# Side-chain swaps in an antibody Fv against a Leucobacter insecticola toxin

The site on this Leucobacter insecticola toxin poses a mixed chemical problem. Its strands expose aromatic and aliphatic side chains, while its loops are rich in carboxylates. A binder must cover the nonpolar surface without stranding charges away from water.

Target sequence, possibly one domain of the toxin: MSPELHPSARKHYRRDRLDDEAVRYAATHIFNSRPLDDEDDPRRWLMVGSDPAGRLLELVMLIFDDGYEIIIHAMKARPQFIEEL

Starting Fv: VH: EVQLQESGPSLVKPSQTLSLTCSVTGDSVTSGNWSWIRKFPGNKLEYMGYINYNGRIYYHPSLKSRISITRDTSKNQYYLQLNSVTTEDTATYYCASTRLGVWGAGTTVTVSS VL: DIVLTQSPATLSVTPGDSVSLSCRASQSVELFLHWYQQKSHESPRLLIKYASMLVSGIPSRFSGSGSGTDFTLSINSVETEDFGMYFCQQGHRKPQTFGGGTKLEIK

Co-folded model of the target and the binder:
Amino acid sequence: MSPELHPSARKHYRRDRLDDEAVRYAATHIFNSRPLDDEDDPRRWLMVGSDPAGRLLELVMLIFDDGYEIIIHAMKARPQFIEEL
Amino acid sequence: EVQLQESGPSLVKPSQTLSLTCSVTGDSVTSGNWSWIRKFPGNKLEYMGYINYNGRIYYHPSLKSRISITRDTSKNQYYLQLNSVTTEDTATYYCASTRLGVWGAGTTVTVSS
Amino acid sequence: DIVLTQSPATLSVTPGDSVSLSCRASQSVELFLHWYQQKSHESPRLLIKYASMLVSGIPSRFSGSGSGTDFTLSINSVETEDFGMYFCQQGHRKPQTFGGGTKLEIK
């Protein structure tokens, strides 16, 4: 099941030159992730992935127990955020 | 295309058990989250409970002592049992996948002597 | 239990008008607020999920906004097919609850 995009994920698109395709690509090319909370369903995850151009993106994804996934935040990854992973 | 259809009696006497069947087509009852919801006279909706893909069950606390939700994977159906009904259980009953946003057509059940 | 209060109870409009329907939660439901339409003799139809995600196949004149406790369903240029009942539903905390509905009717 591929992640859906919540409209809130698009708020930084103009600033960071992102589009839906870049964000969906990064969501399938994750190399670091960690949970942001202890909630059972859904869980909030911080993830770092790469877009087709090789830029690092930070994403926040809701992951439900039944495998449903929603991306609620996307932006160009910040160096200090990468260190936290 | 996912479709859900309720079936069962339209009239049940007080103190008896209400039993409804939801037939699912276009998806498996072992996939997703399968709910029962009822609408009372006056348009009030109540979420009754669900059975999840992995068999995990949730019941509304006010119904917990008398509700049962089960499934039969070979028939691709899931079921509602509501014991000890009263006239206050008169409602239109829906099966639904609220994650998919798909509801059955609804079946009206009247509890009356 | 989280109480969802919808207002107004009835909204009378002429086709072509733009309208907003309110749903307020008694405590935060974050983004886990959904909007349904139910016409007479039909089952509920999901319009907006997770506050602002338009469901595939729903006309773009429908939109949702809000988070936390205050949510709005907007219909831009109401069409004759839009008249009926509208319900909000929260899925943040069990038991899941519904609002009392807003009836959208022709003026």

Every structure and binding effect described here is predicted by computation, not measured. Numbering is sequential along each chain; H: and L: mark the binder's heavy and light chains, and unprefixed residues are the target's. Each step is compared with the parent sequence, the best design up to that point.

## Step 1: L:p.Phe32Trp

Tryptophan at this CDR-L1 position makes predicted affinity much lower. L:Phe32 rests against Pro42, Leu62 and Phe64, whereas the variant has no reliable binding pose. The larger indole probably fits this hydrophobic patch poorly, and the parent sequence stays.

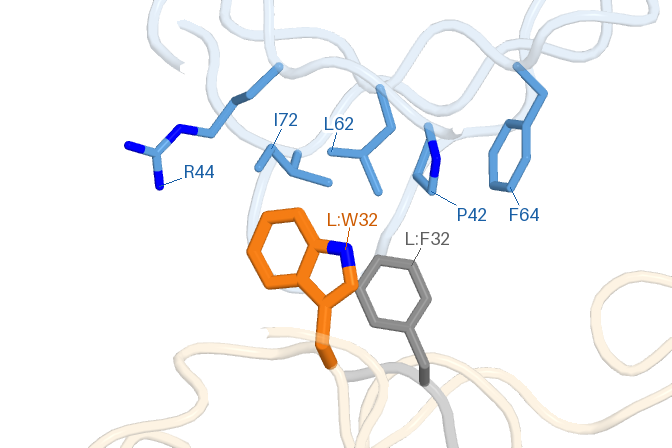
L:p.Phe32Trp near Pro42, Leu62 and Phe64, with the old side chain gray, the new one orange and target residues blue. The close-ups each come from a single predicted structure, whose polar contacts are dashed; the description keeps to bonds found in a majority of the models.

## Step 2: H:p.Tyr53Phe, L:p.Leu31Val, L:p.Tyr50Val

These swaps give much lower predicted affinity and are dropped. In the parent sequence, H:Tyr53 (CDR-H2) lies against Asp65 and Asp66 and hydrogen-bonds to the Asp65 backbone. L:Tyr50 (CDR-L2) covers Phe64, Tyr68 and Ile70, while L:Leu31 (CDR-L1) only grazes the target. Losing a hydroxyl and a broad aromatic face could each explain the uncertain pose.

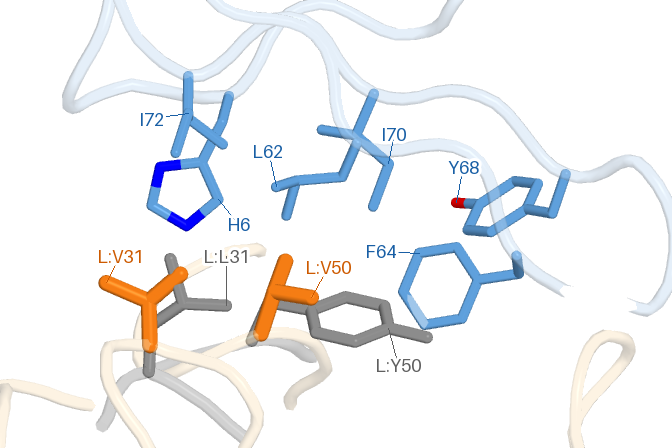
L:p.Tyr50Val and L:p.Leu31Val with His6, Phe64, Tyr68 and Ile70.

## Step 3: H:p.Tyr53Arg, L:p.Phe32Tyr, L:p.Met53Phe

Predicted affinity is far lower with this trio, which is set aside. No dependable complex emerges. Flexible L:Met53 (CDR-L2) normally fits against Glu4, His6 and Pro7, where a rigid ring may be awkward. L:Tyr32 also brings a hydroxyl to a nonpolar patch, and H:Arg53 gives up a ring, so the cause remains open.

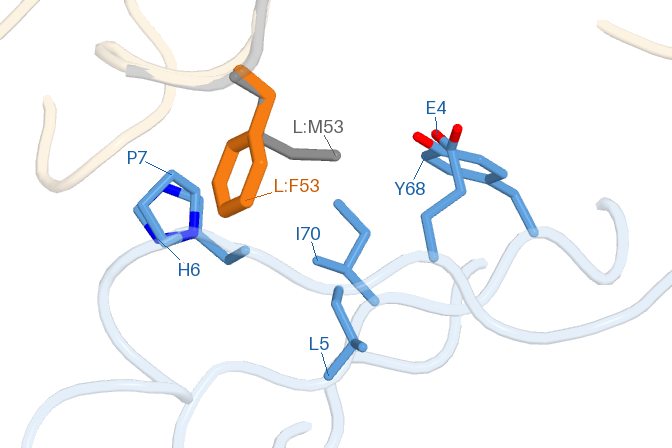
L:p.Met53Phe, overlaid on the parent pose, beside Glu4, His6 and Pro7.

## Step 4: H:p.Arg99Thr, L:p.Glu30Leu, L:p.Ser52Asp

The parent sequence stands, as these swaps leave predicted affinity much lower. They remove two salt bridges, H:Arg99 (CDR-H3) to Asp66 and L:Glu30 (CDR-L1) to Arg44, and alter L:Ser52 (CDR-L2), which hydrogen-bonds to His6. Lost charge pairing plausibly explains why the model cannot place the variant.

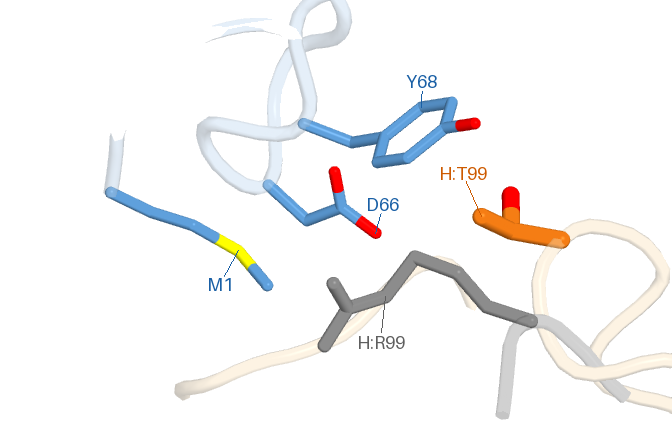
H:p.Arg99Thr near Asp66 and Tyr68.

## Step 5: H:p.Tyr53Asn, H:p.Arg99Gly, L:p.Leu31Lys

This combination has much lower predicted affinity and is discarded. Glycine can reproduce neither the salt bridge of H:Arg99 nor its packing against Tyr68, and asparagine offers less surface than H:Tyr53. With the pose unresolved, the effect of lysine near His6, Leu62 and Ile72 is unknown.

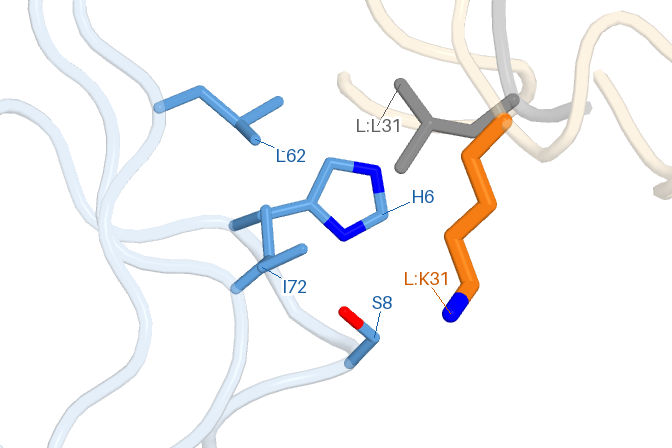
L:p.Leu31Lys near His6, Leu62 and Ile72.

## Step 6: H:p.Arg56Asn, L:p.Tyr50Leu, L:p.Met53Gln

Predicted affinity is sharply lower for these swaps, and none is kept. H:Arg56 (CDR-H2) loses the charge that pairs with Asp65, L:Tyr50 loses its ring, and a polar amide replaces L:Met53. Any of these could account for the lack of a credible pose.

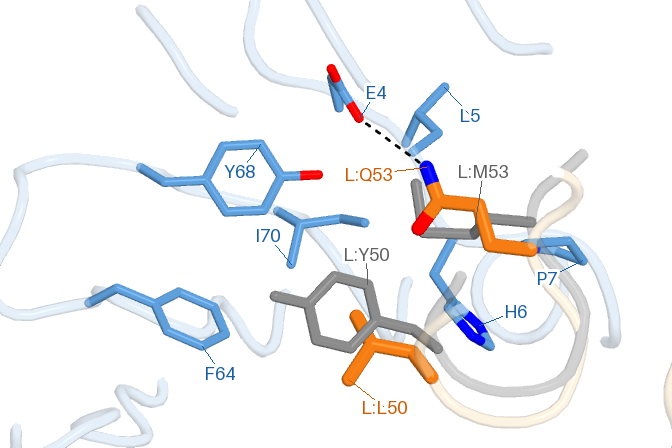
L:p.Met53Gln and L:p.Tyr50Leu with His6, Pro7, Phe64, Tyr68 and Ile70.

## Step 7: H:p.Tyr53Phe, H:p.Arg99Tyr, L:p.Glu30Tyr

Installing these three aromatics makes predicted affinity much lower, so the parent sequence remains. The variant finds no convincing placement. As in step 4, Asp66 and Arg44 lose their charged partners, and rings appear not to compensate.

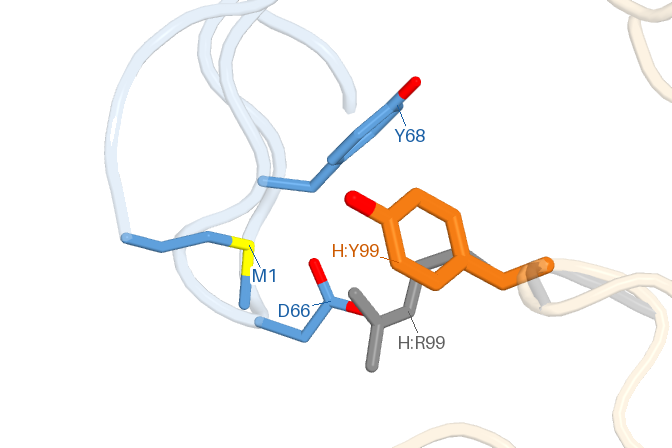
H:p.Arg99Tyr, overlaid on the parent pose, near Asp66 and Tyr68.

## Step 8: H:p.Asn33Arg, H:p.Tyr53Trp, L:p.Leu31Ile

Predicted affinity is higher with these swaps, and the variant becomes the parent sequence. H:Asn33 (CDR-H1) has no stable contact, but arginine there forms salt bridges with Asp41, Asp65 and Asp66. H:Trp53 lies against Asp66, moving the backbone hydrogen bond from Asp65 to that residue. L:Ile31 settles against His6, and H:Asn52 (CDR-H2) gains a hydrogen bond to Asp65 and contact with Asp66. A cation among three carboxylates is an attractive explanation, although no swap is isolated.

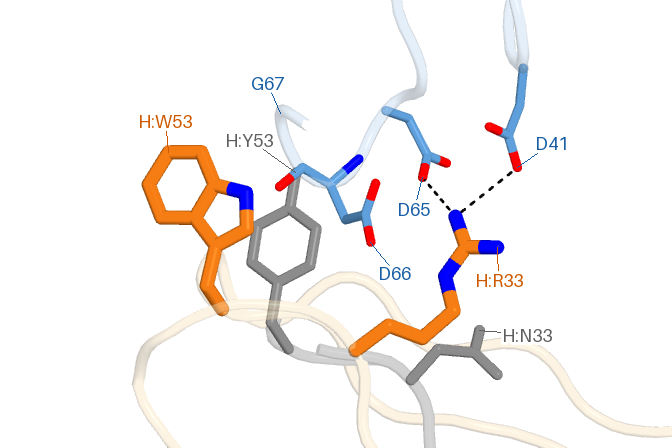
H:p.Tyr53Trp and H:p.Asn33Arg with Asp41, Asp65 and Asp66.

## Step 9: H:p.Gly32Arg, L:p.Glu30Gln, L:p.Ile31Glu

This set gives far lower predicted affinity and is not retained. Glutamine keeps the shape of L:Glu30 without the charge that complements Arg44. Glutamate replaces the nonpolar contact with His6, and a long arginine replaces H:Gly32 (CDR-H1), which only brushes Asp66. The uncertain pose cannot separate these effects.

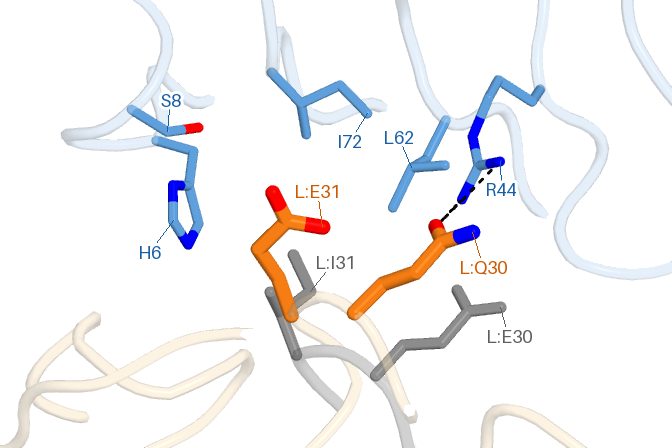
L:p.Ile31Glu and L:p.Glu30Gln near His6, Arg44 and Leu62.

## Step 10: H:p.Arg99Trp, L:p.Phe32Val, L:p.Lys49Val

The three swaps are rejected, with predicted affinity much lower. H:Arg99, which now contacts Phe64 as well as Tyr68, pairs with Asp66, and framework residue L:Lys49 pairs with Glu4. Both charges disappear, while valine probably underfills the space of L:Phe32. No trustworthy pose results.

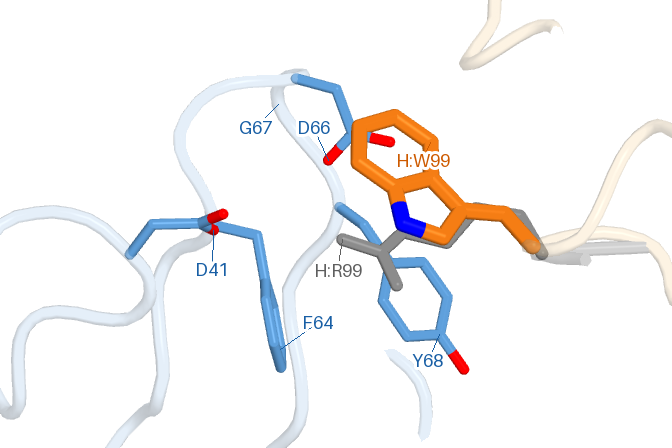
H:p.Arg99Trp, overlaid on the parent pose, near Phe64, Asp66 and Tyr68.

## Step 11: H:p.Tyr50Phe, H:p.Asn54His, L:p.Ser52Thr

These modest substitutions yield much lower predicted affinity and are abandoned. In the parent sequence, H:Tyr50 and H:Asn54 (CDR-H2) only skim Asp65, the former also Asp41, and L:Ser52 now just grazes His6 and Pro7. Such faint contacts do not explain the loss of a defined pose.

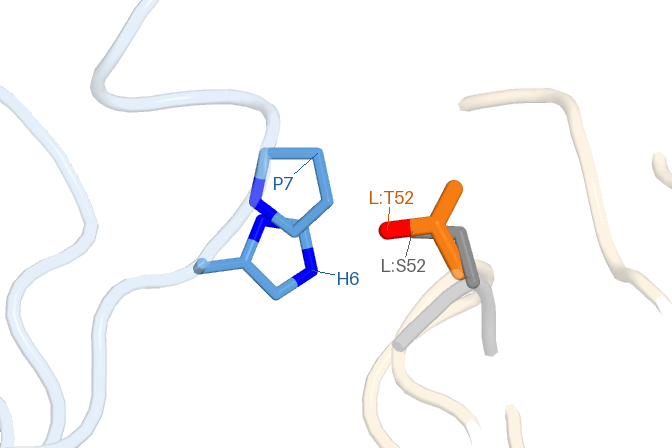
L:p.Ser52Thr beside His6 and Pro7.

## Step 12: H:p.Arg33Lys, H:p.Asn52Asp, H:p.Arg56Ile

Predicted affinity is essentially unchanged by these swaps, so the parent sequence is retained. H:Lys33 keeps only the Asp41 salt bridge. H:Asp52 and H:Ile56 make no lasting contacts, forfeiting the former's hydrogen bond and the latter's bridges to Asp40 and Asp65. H:Trp53 exchanges its hydrogen bond for packing against Asp65, and L:Met53 shifts from Pro7 to Ile70. Much of this polar network therefore seems dispensable, or the new packing offsets its loss.

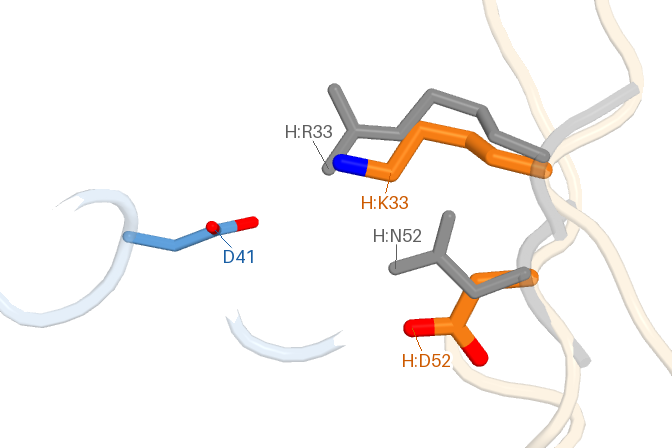
H:p.Arg33Lys and H:p.Asn52Asp with Asp41, the parent binder overlaid on the new pose.

## Step 13: L:p.Ser52Ala, L:p.Met53Leu, L:p.Gly91Thr

With these light-chain swaps, predicted affinity is lower, and they are not adopted. L:Ala52 gains contact with Pro7, while L:Leu53 loses it but keeps Glu4 and His6. Position L:91 (CDR-L3) has no stable contact before or after. H:Arg33 and H:Asn52 both release Asp66, suggesting an effect that spreads across the interface.

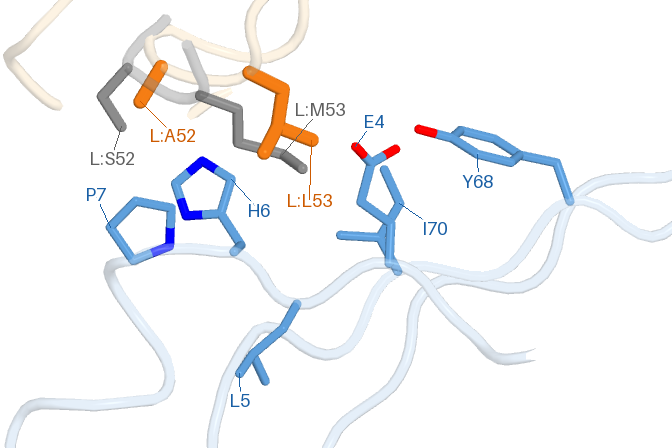
L:p.Met53Leu and L:p.Ser52Ala with Glu4, His6 and Pro7.

## Step 14: H:p.Thr98Glu

Glutamate at this CDR-H3 position gives higher predicted affinity and joins the parent sequence. Neither side chain holds a steady target contact. Elsewhere, H:Asn54 gains a hydrogen bond to the Asp65 backbone, H:Arg56 packs against Asp65, and H:Arg33 loses Asp66. The benefit is presumably indirect, perhaps through loop positioning.

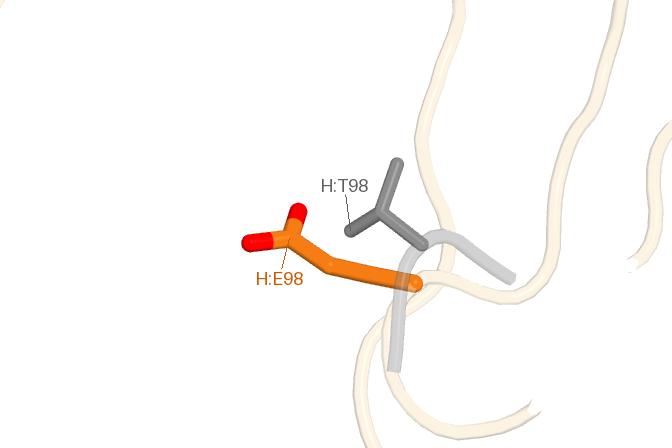
H:p.Thr98Glu, with no target residue close enough to draw.

## Step 15: H:p.Gly32Val, H:p.Asn52Asp, L:p.Ser52Ala

Predicted affinity is higher for this trio, which is carried forward. L:Ala52 rests against Pro7, while H:Val32 and H:Asp52 have no persistent contacts. H:Trp53 adds packing against Asp65, and L:Met53 against Ile70. H:Arg33 loses its Asp65 bridge, and H:Asp52, H:Trp53 and H:Asn54 lack the earlier hydrogen bonds. Better packing may outweigh these losses. However, H:Asp52 and L:Ala52 also occur in steps 12 and 13, respectively, without a net gain, and no single swap can be credited.

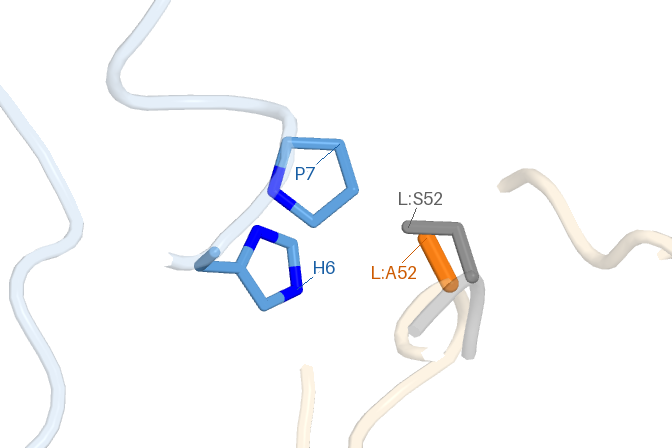
L:p.Ser52Ala beside His6 and Pro7.

## The resulting design

The best design combines steps 8, 14 and 15. Its predicted affinity is much higher than that of the starting Fv, and its interface is modelled with confidence.

Final Fv: VH: EVQLQESGPSLVKPSQTLSLTCSVTGDSVTSVRWSWIRKFPGNKLEYMGYIDWNGRIYYHPSLKSRISITRDTSKNQYYLQLNSVTTEDTATYYCASERLGVWGAGTTVTVSS VL: DIVLTQSPATLSVTPGDSVSLSCRASQSVEIFLHWYQQKSHESPRLLIKYAAMLVSGIPSRFSGSGSGTDFTLSINSVETEDFGMYFCQQGHRKPQTFGGGTKLEIK

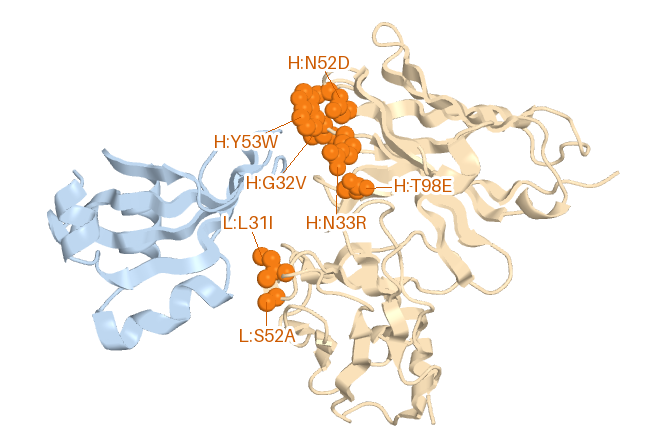
The final complex, with the target pale blue, the binder pale orange and side chains that differ from the start as orange spheres.

## What the predictions favor at this site

The predictions favor an aromatic core, with L:Phe32 on Pro42, Leu62 and Phe64, and L:Tyr50 on Phe64, Tyr68 and Ile70, alongside a backbone hydrogen bond with His6. Nearby, they favor small L:Ala52 against Pro7 and flexible L:Met53 against Glu4, His6 and Ile70. H:Trp53 supplies a broad face for Asp65 and Asp66.

Complementary charges surround this core: H:Arg99 pairs with Asp66, H:Arg33 with Asp41, L:Lys49 with Glu4, L:Arg93 with Glu39, and L:Glu30 with Arg44. Glutamate is also favored at H:98, despite making no steady contact.

Enlarging L:Phe32 to tryptophan is the clearest swap to avoid. Replacing L:Tyr50 with an aliphatic residue, or neutralizing H:Arg99 or L:Glu30, always accompanies much lower predicted affinity, though only in combined swaps. Additional polar contacts around Asp65 appear optional.